# Editing a minibinder against a PIN family toxin

The target is a putative toxin-antitoxin system toxin component of the PIN family.

Target sequence: MALKRIVIDTCVIESALRSRLGASFQILKNINRNRFRFGISVPLYLEYESRIEMLFNSHLLKVSQKAKDAILKALVFYADEVPIFYRIRPNLKDENDNMVFECAANYNSDYILTHNIKDFRKSELALYHFMVISPGVFVKEVLHG

Starting binder sequence: DLERLKKAIAEFLGLTEEELAGLGYKFELDGNTLTIKAKDGDTESTATLTADGNYTIESNVDDISDEFDFMVWLISLLFVKWLRQ

Backbone model:
């Protein structure tokens, strides 16, 4: 049976790095256990890098620079690289949501994991087979279910 | 086997072997269990990593440093892969 494919919204990465007690970090703990696959496109990688750097510079991620760099390397190492063949033109002010949606469409994802589910509630989701769910729902219903 | 594991850890973390040694962690490998000990002044922390990718961290302080916490997580990712080889 093929592993589920997910795209992880940057806000979930941020939550995982700010709190190791929640579902967001549980997902990161499992990236190497063949329970799911996750995809990262170049735009999403750049957003991850920027967000991790911001957390580091604002002291919300209180680690050495070597540890900070290793976190991003680990994500890239275990991710599937997602080339963007289908540009999904944003009609939105929030380019970050468009990048996540575009990555998921190009990856043939089963899920987008985000804390901002309402930002992805559009008729366009009916054209794609992925669901938008929270990290908590994913852990409870997909990893443990 | 431990020296091969430490080389793999260093490579995964993007460190030279000298840089990994400079962190001051003590590694002990017993079967499929990896123990990582870190000491910083009077603070002592011990992580125990198992083959399923789970780990525990015990410390003589309530707040484990974020550095150690994230490093243990990162090493656990590598350790599971290393054991499957």
């Amino acid at each position: 049976m093929a592993l589920k494919r997910i795209v992880i919204d940057t806000c979930v990465i941020e939550s995982a790095l700010r709190s190791r007690l929640g579902a967001s970090f549980q997902i990161l703990k499992n990236i190497n256990r063949n329970r799911f696959r996750f995809g990262i496109s170049v735009p999403l990688y750049l957003e991850y890098e920027s967000r991790i750097e911001m957390l580091f510079n604002s002291h919300l991620l209180k680690v050495s620079q070597k540890a900070k760099d290793a976190i991003l390397k680990a994500l890239v190492f275990y991710a599937d690289e997602v080339p963007i063949f289908y540009r999904i033109r944003p009609n939105l002010k929030d380019e970050n949501d468009n990048m996540v949606f575009e990555c998921a469409a190009n990856y043939n994802s089963d899920y987008i994991l985000t804390h901002n589910i309402k930002d992805f509630r559009k008729s366009e989701l009916a054209l794609y087979h992925f669901m938008v769910i929270s990290p908590g729902v994913f852990v409870k219903e997909v990893l443990h279910g | 086997d431990l020296e091969r594991l430490k080389k793999a850890i260093a490579e995964f973390l993007g460190l030279t072997e000298e840089e990994l040694a400079g962190l001051g962690y003590k590694f002990e490998l017993d079967g499929n269990t990896l123990t990582i000990k870190a000491k910083d002044g009077d603070t002592e922390s011990t992580a125990t990593l198992t083959a399923d990718g789970n780990y525990t961290i015990e410390s003589n302080v309530d707040d484990i440093s974020d550095e150690f916490d994230f490093m243990v997580w990162l090493i656990s990712l590598l350790f599971v892969k290393w054991l499957r080889q």

All structures and binding changes here are computed rather than measured, reflecting how a prediction model rates each mutant's interface.

## Mutant 1: E11D

What happens if E11D shortens an acidic side chain in the binder's first helix?

Result: Predicted binding is about the same. E11 only grazes target K73, while D11 hydrogen bonds to it through the binder backbone, to no evident benefit. The starting design remains the baseline.

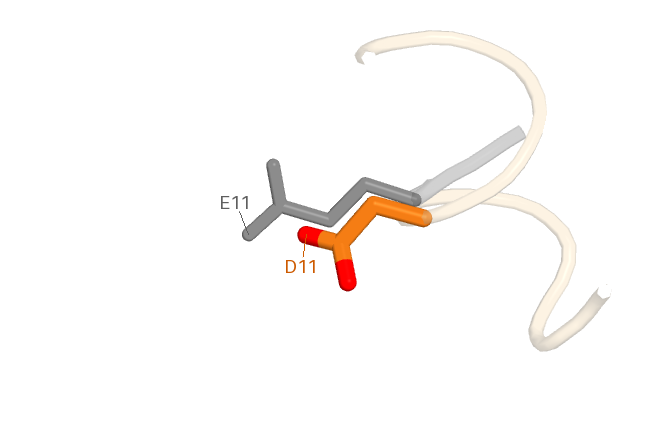
E11D, with the old side chain gray and the new one orange; target residues, blue in other close-ups, are too distant to be drawn. Here and below, any dashes link polar atoms that lie close in one sampled model; the description keeps to bonds found in a majority of the models.

## Mutant 2: K81Y

How does the binder's third helix take an aromatic ring, K81Y?

Result: This mutant is expected to be a far weaker binder. K81 rests against target F77, but Y81 finds no steady partner. Farther away, binder E67 loses its hydrogen bonds to target S64, and binder D69 its packing against target R20. The ring may disturb how the whole helix sits, and K81 stays.

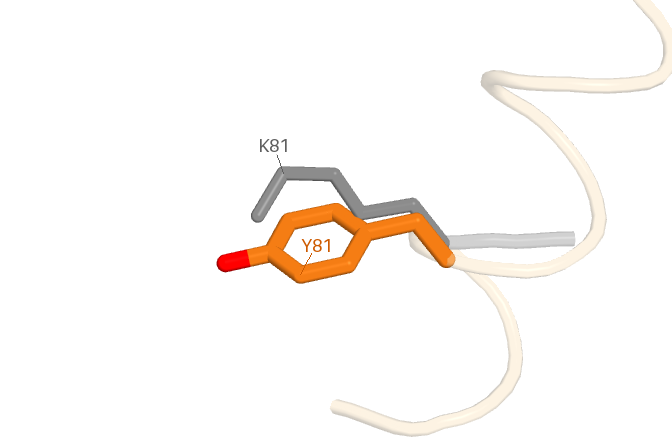
K81Y, with the old binder laid onto the new pose and no target residue near enough to draw.

## Mutant 3: D69E

Does one extra methylene in the third helix, D69E, matter?

Result: A stronger binder is expected. Both aspartate and glutamate lie against target R20 and form a salt bridge with it, and binder E11 now gains a backbone hydrogen bond to target K73. The longer side chain may reach the arginine more comfortably, though the contacts do not establish this. D69E joins the baseline.

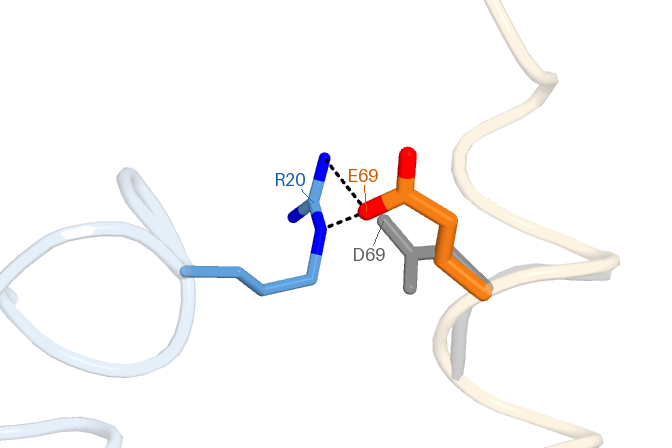
D69E beside target R20.

## Mutant 4: F70R

What if F70R replaces the neighbouring phenylalanine with a positive charge?

Result: The prediction is a much weaker binder. F70 sits among target L17, R20, F25, L61, V63 and I71, a largely hydrophobic pocket. The mutant adopts a different pose, in which R70 forms a salt bridge with target E81 and hydrogen bonds to the backbone of target V76 and A79, but approaches the like charge of target R33. The original pocket probably cannot accommodate the charge. The edit is dropped.

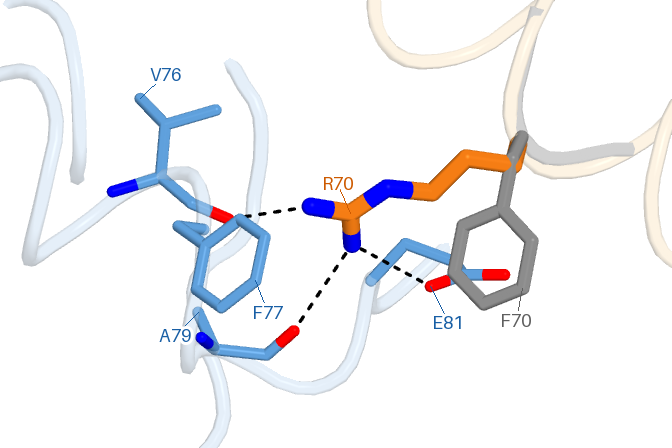
F70R with target V76, F77, A79 and E81, the old binder laid onto the new pose.

## Mutant 5: D52N and F70D

What about a negative charge there, F70D, together with D52N in a binder loop?

Result: This pair is also expected to bind far more weakly. D70 forms a salt bridge with target R20 but gives up the ring's hydrophobic contacts. N52 merely brushes target N32 and R33, losing the backbone hydrogen bond from D52 to R33, and binder E19 loses its salt bridge to target K66. Emptying the pocket is a plausible cause, although the edits are not separated. Neither is kept.

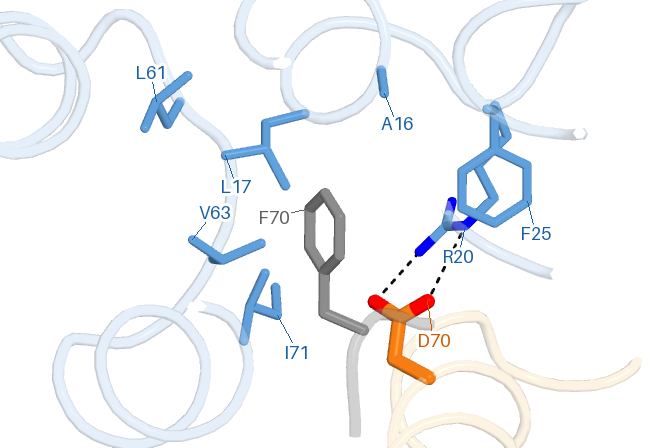
F70D with target A16, L17, R20, F25, L61, V63 and I71.

## Mutant 6: Y55R and E67Q

How do Y55R in the binder's fourth strand and E67Q in its third helix fare together?

Result: They are expected to make a far weaker binder. In the baseline, Y55 leans on target K29 and E67 hydrogen bonds to target S64. The mutant cannot be placed reliably, so its contacts offer no explanation. Arginine might be repelled by K29, but either edit could be responsible, and both are dropped.

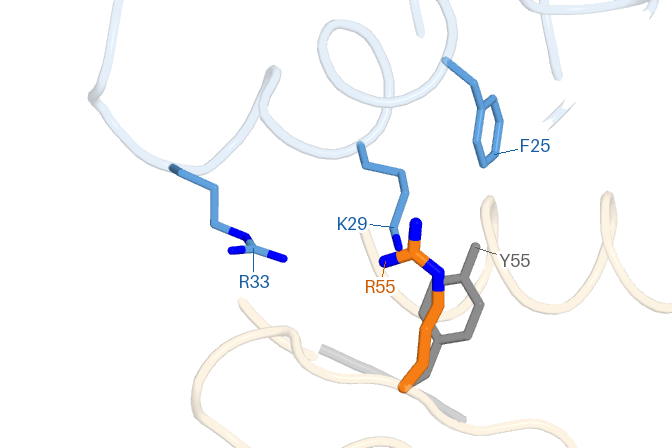
Y55R with target F25, K29 and R33, the mutant laid onto the earlier design's pose.

## Mutant 7: K81R

What does K81R, an exchange of one basic residue for another, do?

Result: No real change in binding is predicted. Arginine lies against target F77 just as lysine does, presumably because both offer a long, flexible chain. The baseline keeps K81.

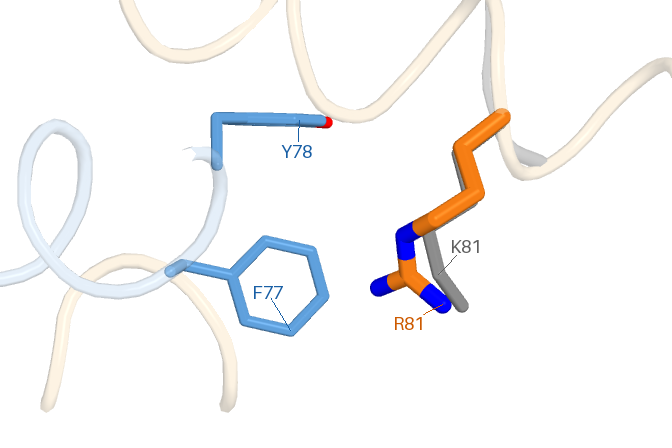
K81R near target F77 and Y78.

## Mutant 8: L78F

Does a larger hydrophobic residue in the third helix, L78F, make a difference?

Result: The mutant is expected to bind about as well as the baseline. Leucine and phenylalanine both only skim target Y78, so the extra bulk finds nothing to fill. Binder L78 stays.

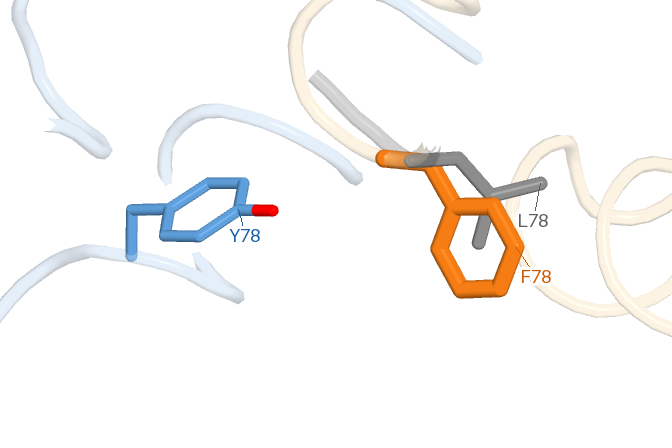
L78F near target Y78.

## Mutant 9: L77R

One position earlier, what follows from L77R?

Result: Expected binding is far weaker. L77 nestles against target I31, N32 and Y78, with backbone hydrogen bonds to the last two. R77 keeps I31 and Y78 and bonds to the target backbone at K29 and I31, but loses N32. Binder F12 also parts from target Y78, and binder F70 from target V63. New polar contacts, including a salt bridge from binder D52 to target R33, apparently cannot replace that snug fit. L77 is retained.

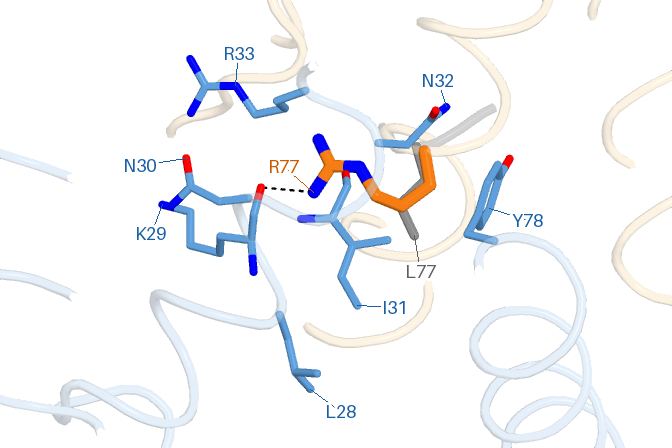
L77R with target L28, K29, N30, I31, N32, R33 and Y78.

## Mutant 10: K81G

What if K81G removes a side chain altogether?

Result: A binder of similar strength is expected. The contact with target F77 disappears, while binder R84 gains a hydrogen bond to the backbone of target N32. Losing F77 therefore seems insufficient to explain the earlier tyrosine result. The baseline is unchanged.

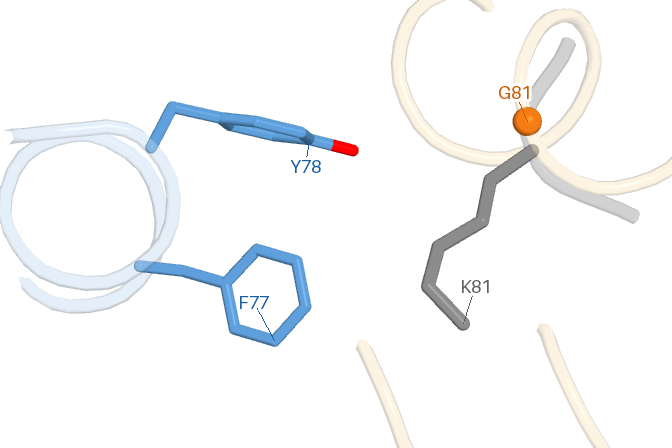
K81G near target F77 and Y78.

## Mutant 11: E19A

How does the binder respond to E19A in its second helix?

Result: It is expected to be a weaker binder. E19 forms a salt bridge with target K66, whereas the short, neutral alanine makes no lasting contact. The charge pair appears to contribute, and E19 stays.

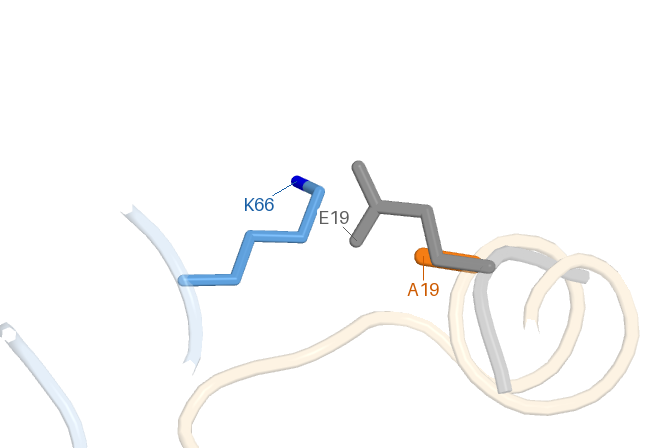
E19A with target K66.

## Mutant 12: N54R

What comes of N54R in the fourth strand?

Result: Weaker binding is predicted. N54 scarcely reaches target R33, but R54 brings a positive charge close to it, and the salt bridge between binder E19 and target K66 is lost. Repulsion between the arginines is a likely contributor. The edit is set aside.

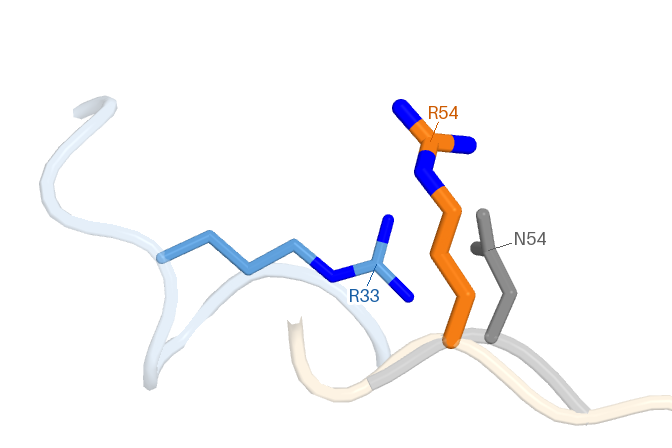
N54R with target R33.

## Mutant 13: F70V and V80M

What happens with two hydrophobic swaps in the third helix, F70V and V80M?

Result: Expected binding stays about level. V70 retains only target V63 and I71 of the ring's partners. M80 settles against target R33, where V80 only grazes target N32, and binder D66 adds contacts with target R20, L61 and K62. These gains may offset the emptier pocket. Neither edit is carried forward.

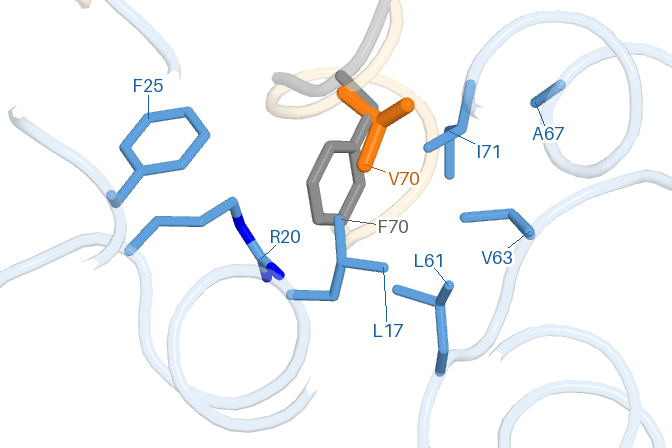
F70V with target L17, R20, F25, L61, V63, A67 and I71.

## Mutant 14: L15Y and F70I

And if F70I comes with L15Y, in the loop after the binder's first helix?

Result: This mutant is expected to be a stronger binder. Y15 keeps leucine's contact with target K66 and adds a hydrogen bond to the backbone of target A67, which leucine's side chain cannot make. I70 touches target L61, V63 and I71, giving up L17, R20 and F25. Binder G14 gains a backbone hydrogen bond to target K66 and binder D66 settles against target R20 and L61, while binder E11 loses its bond to target K73. The loop may be better anchored while the pocket stays hydrophobic, but neither edit can take the credit alone. Both enter the baseline.

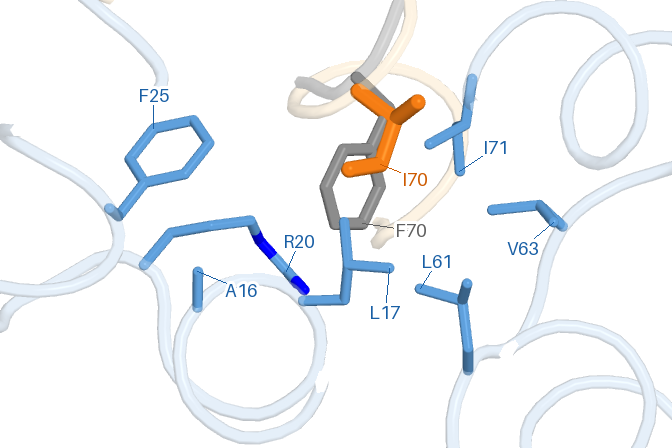
F70I with target A16, L17, R20, F25, L61, V63 and I71.

## Mutant 15: D66E

What does lengthening another acid in the third helix, D66E, do?

Result: Predicted binding hardly moves. Like D66, E66 forms a salt bridge with target R20 and a hydrogen bond to the backbone of target K62. Binder positions 66 and 70 both lose touch with target L61, while binder E67 gains packing against target S64. The trade looks even, and D66 stays.

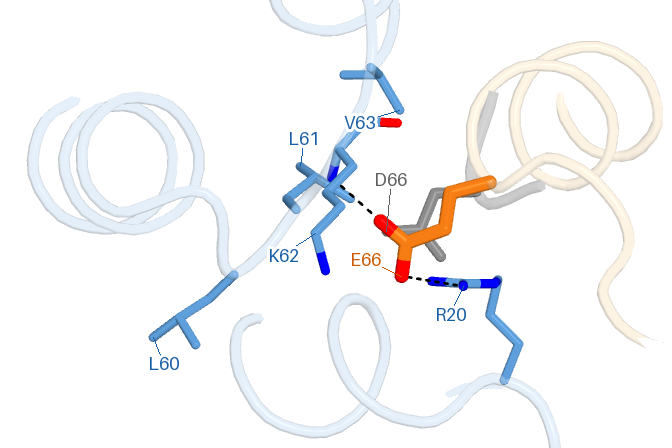
D66E with target R20, L60, L61, K62 and V63.

## Mutant 16: D66E and K81R

How do D66E and K81R behave in combination?

Result: The pair is expected to bind much like the baseline. E66 repeats its trade, keeping target R20 and K62 but losing L61, and R81 preserves lysine's contact with target F77. Neither edit is adopted.

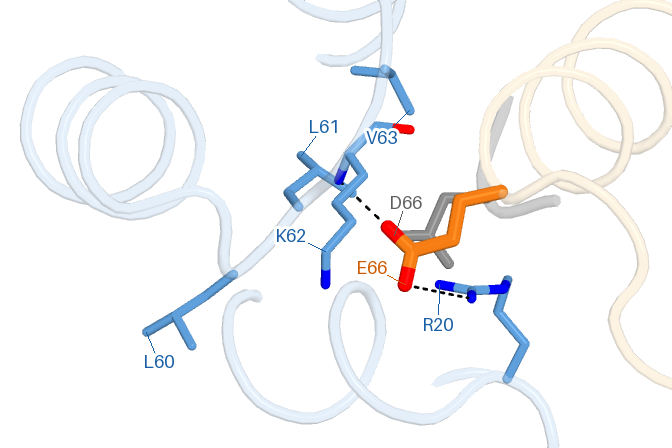
D66E in the double mutant, with target R20, L60, L61, K62 and V63.

## The final design

The best design is mutant 14, which carries L15Y, D69E and F70I and is expected to be a stronger binder than the start.

Final binder sequence: DLERLKKAIAEFLGYTEEELAGLGYKFELDGNTLTIKAKDGDTESTATLTADGNYTIESNVDDISDEFEIMVWLISLLFVKWLRQ

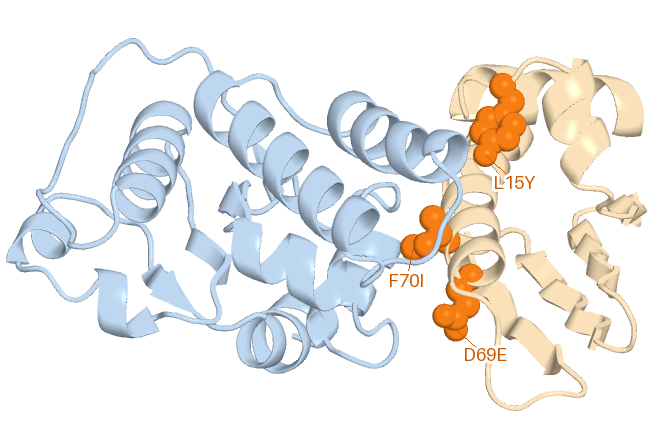
The final complex, with the target pale blue, the binder pale orange and side chains that differ from the start as orange spheres.

## What does this target want from a binder?

The predictions favor a hydrophobic helix face. Binder I70, M71, W73, L74 and L77 cover a target surface that includes F25, L28, I31, V63, A67, I71 and Y78, with binder F12 alongside on target A74, F77 and Y78. Only positions 70 and 77 in this group are tested. Position 70 accepts phenylalanine or, with accompanying edits, isoleucine or valine, and position 77 strongly prefers leucine to arginine.

Around that core, the predictions favor acids facing the target's basic residues: binder E19 for target K66, and binder E69 with either acid at 66 for target R20. Binder Y15 offers both packing and a hydrogen bond, though its benefit is seen only together with I70. Binder Y55 and E67 are worth preserving, since changing both sharply weakens predicted binding.

Binder position 78 tolerates leucine or phenylalanine, and 81 tolerates lysine, arginine or glycine. The predictions argue against a charge at binder position 70, arginine at 77, tyrosine at 81, and a positive charge at 54 beside target R33.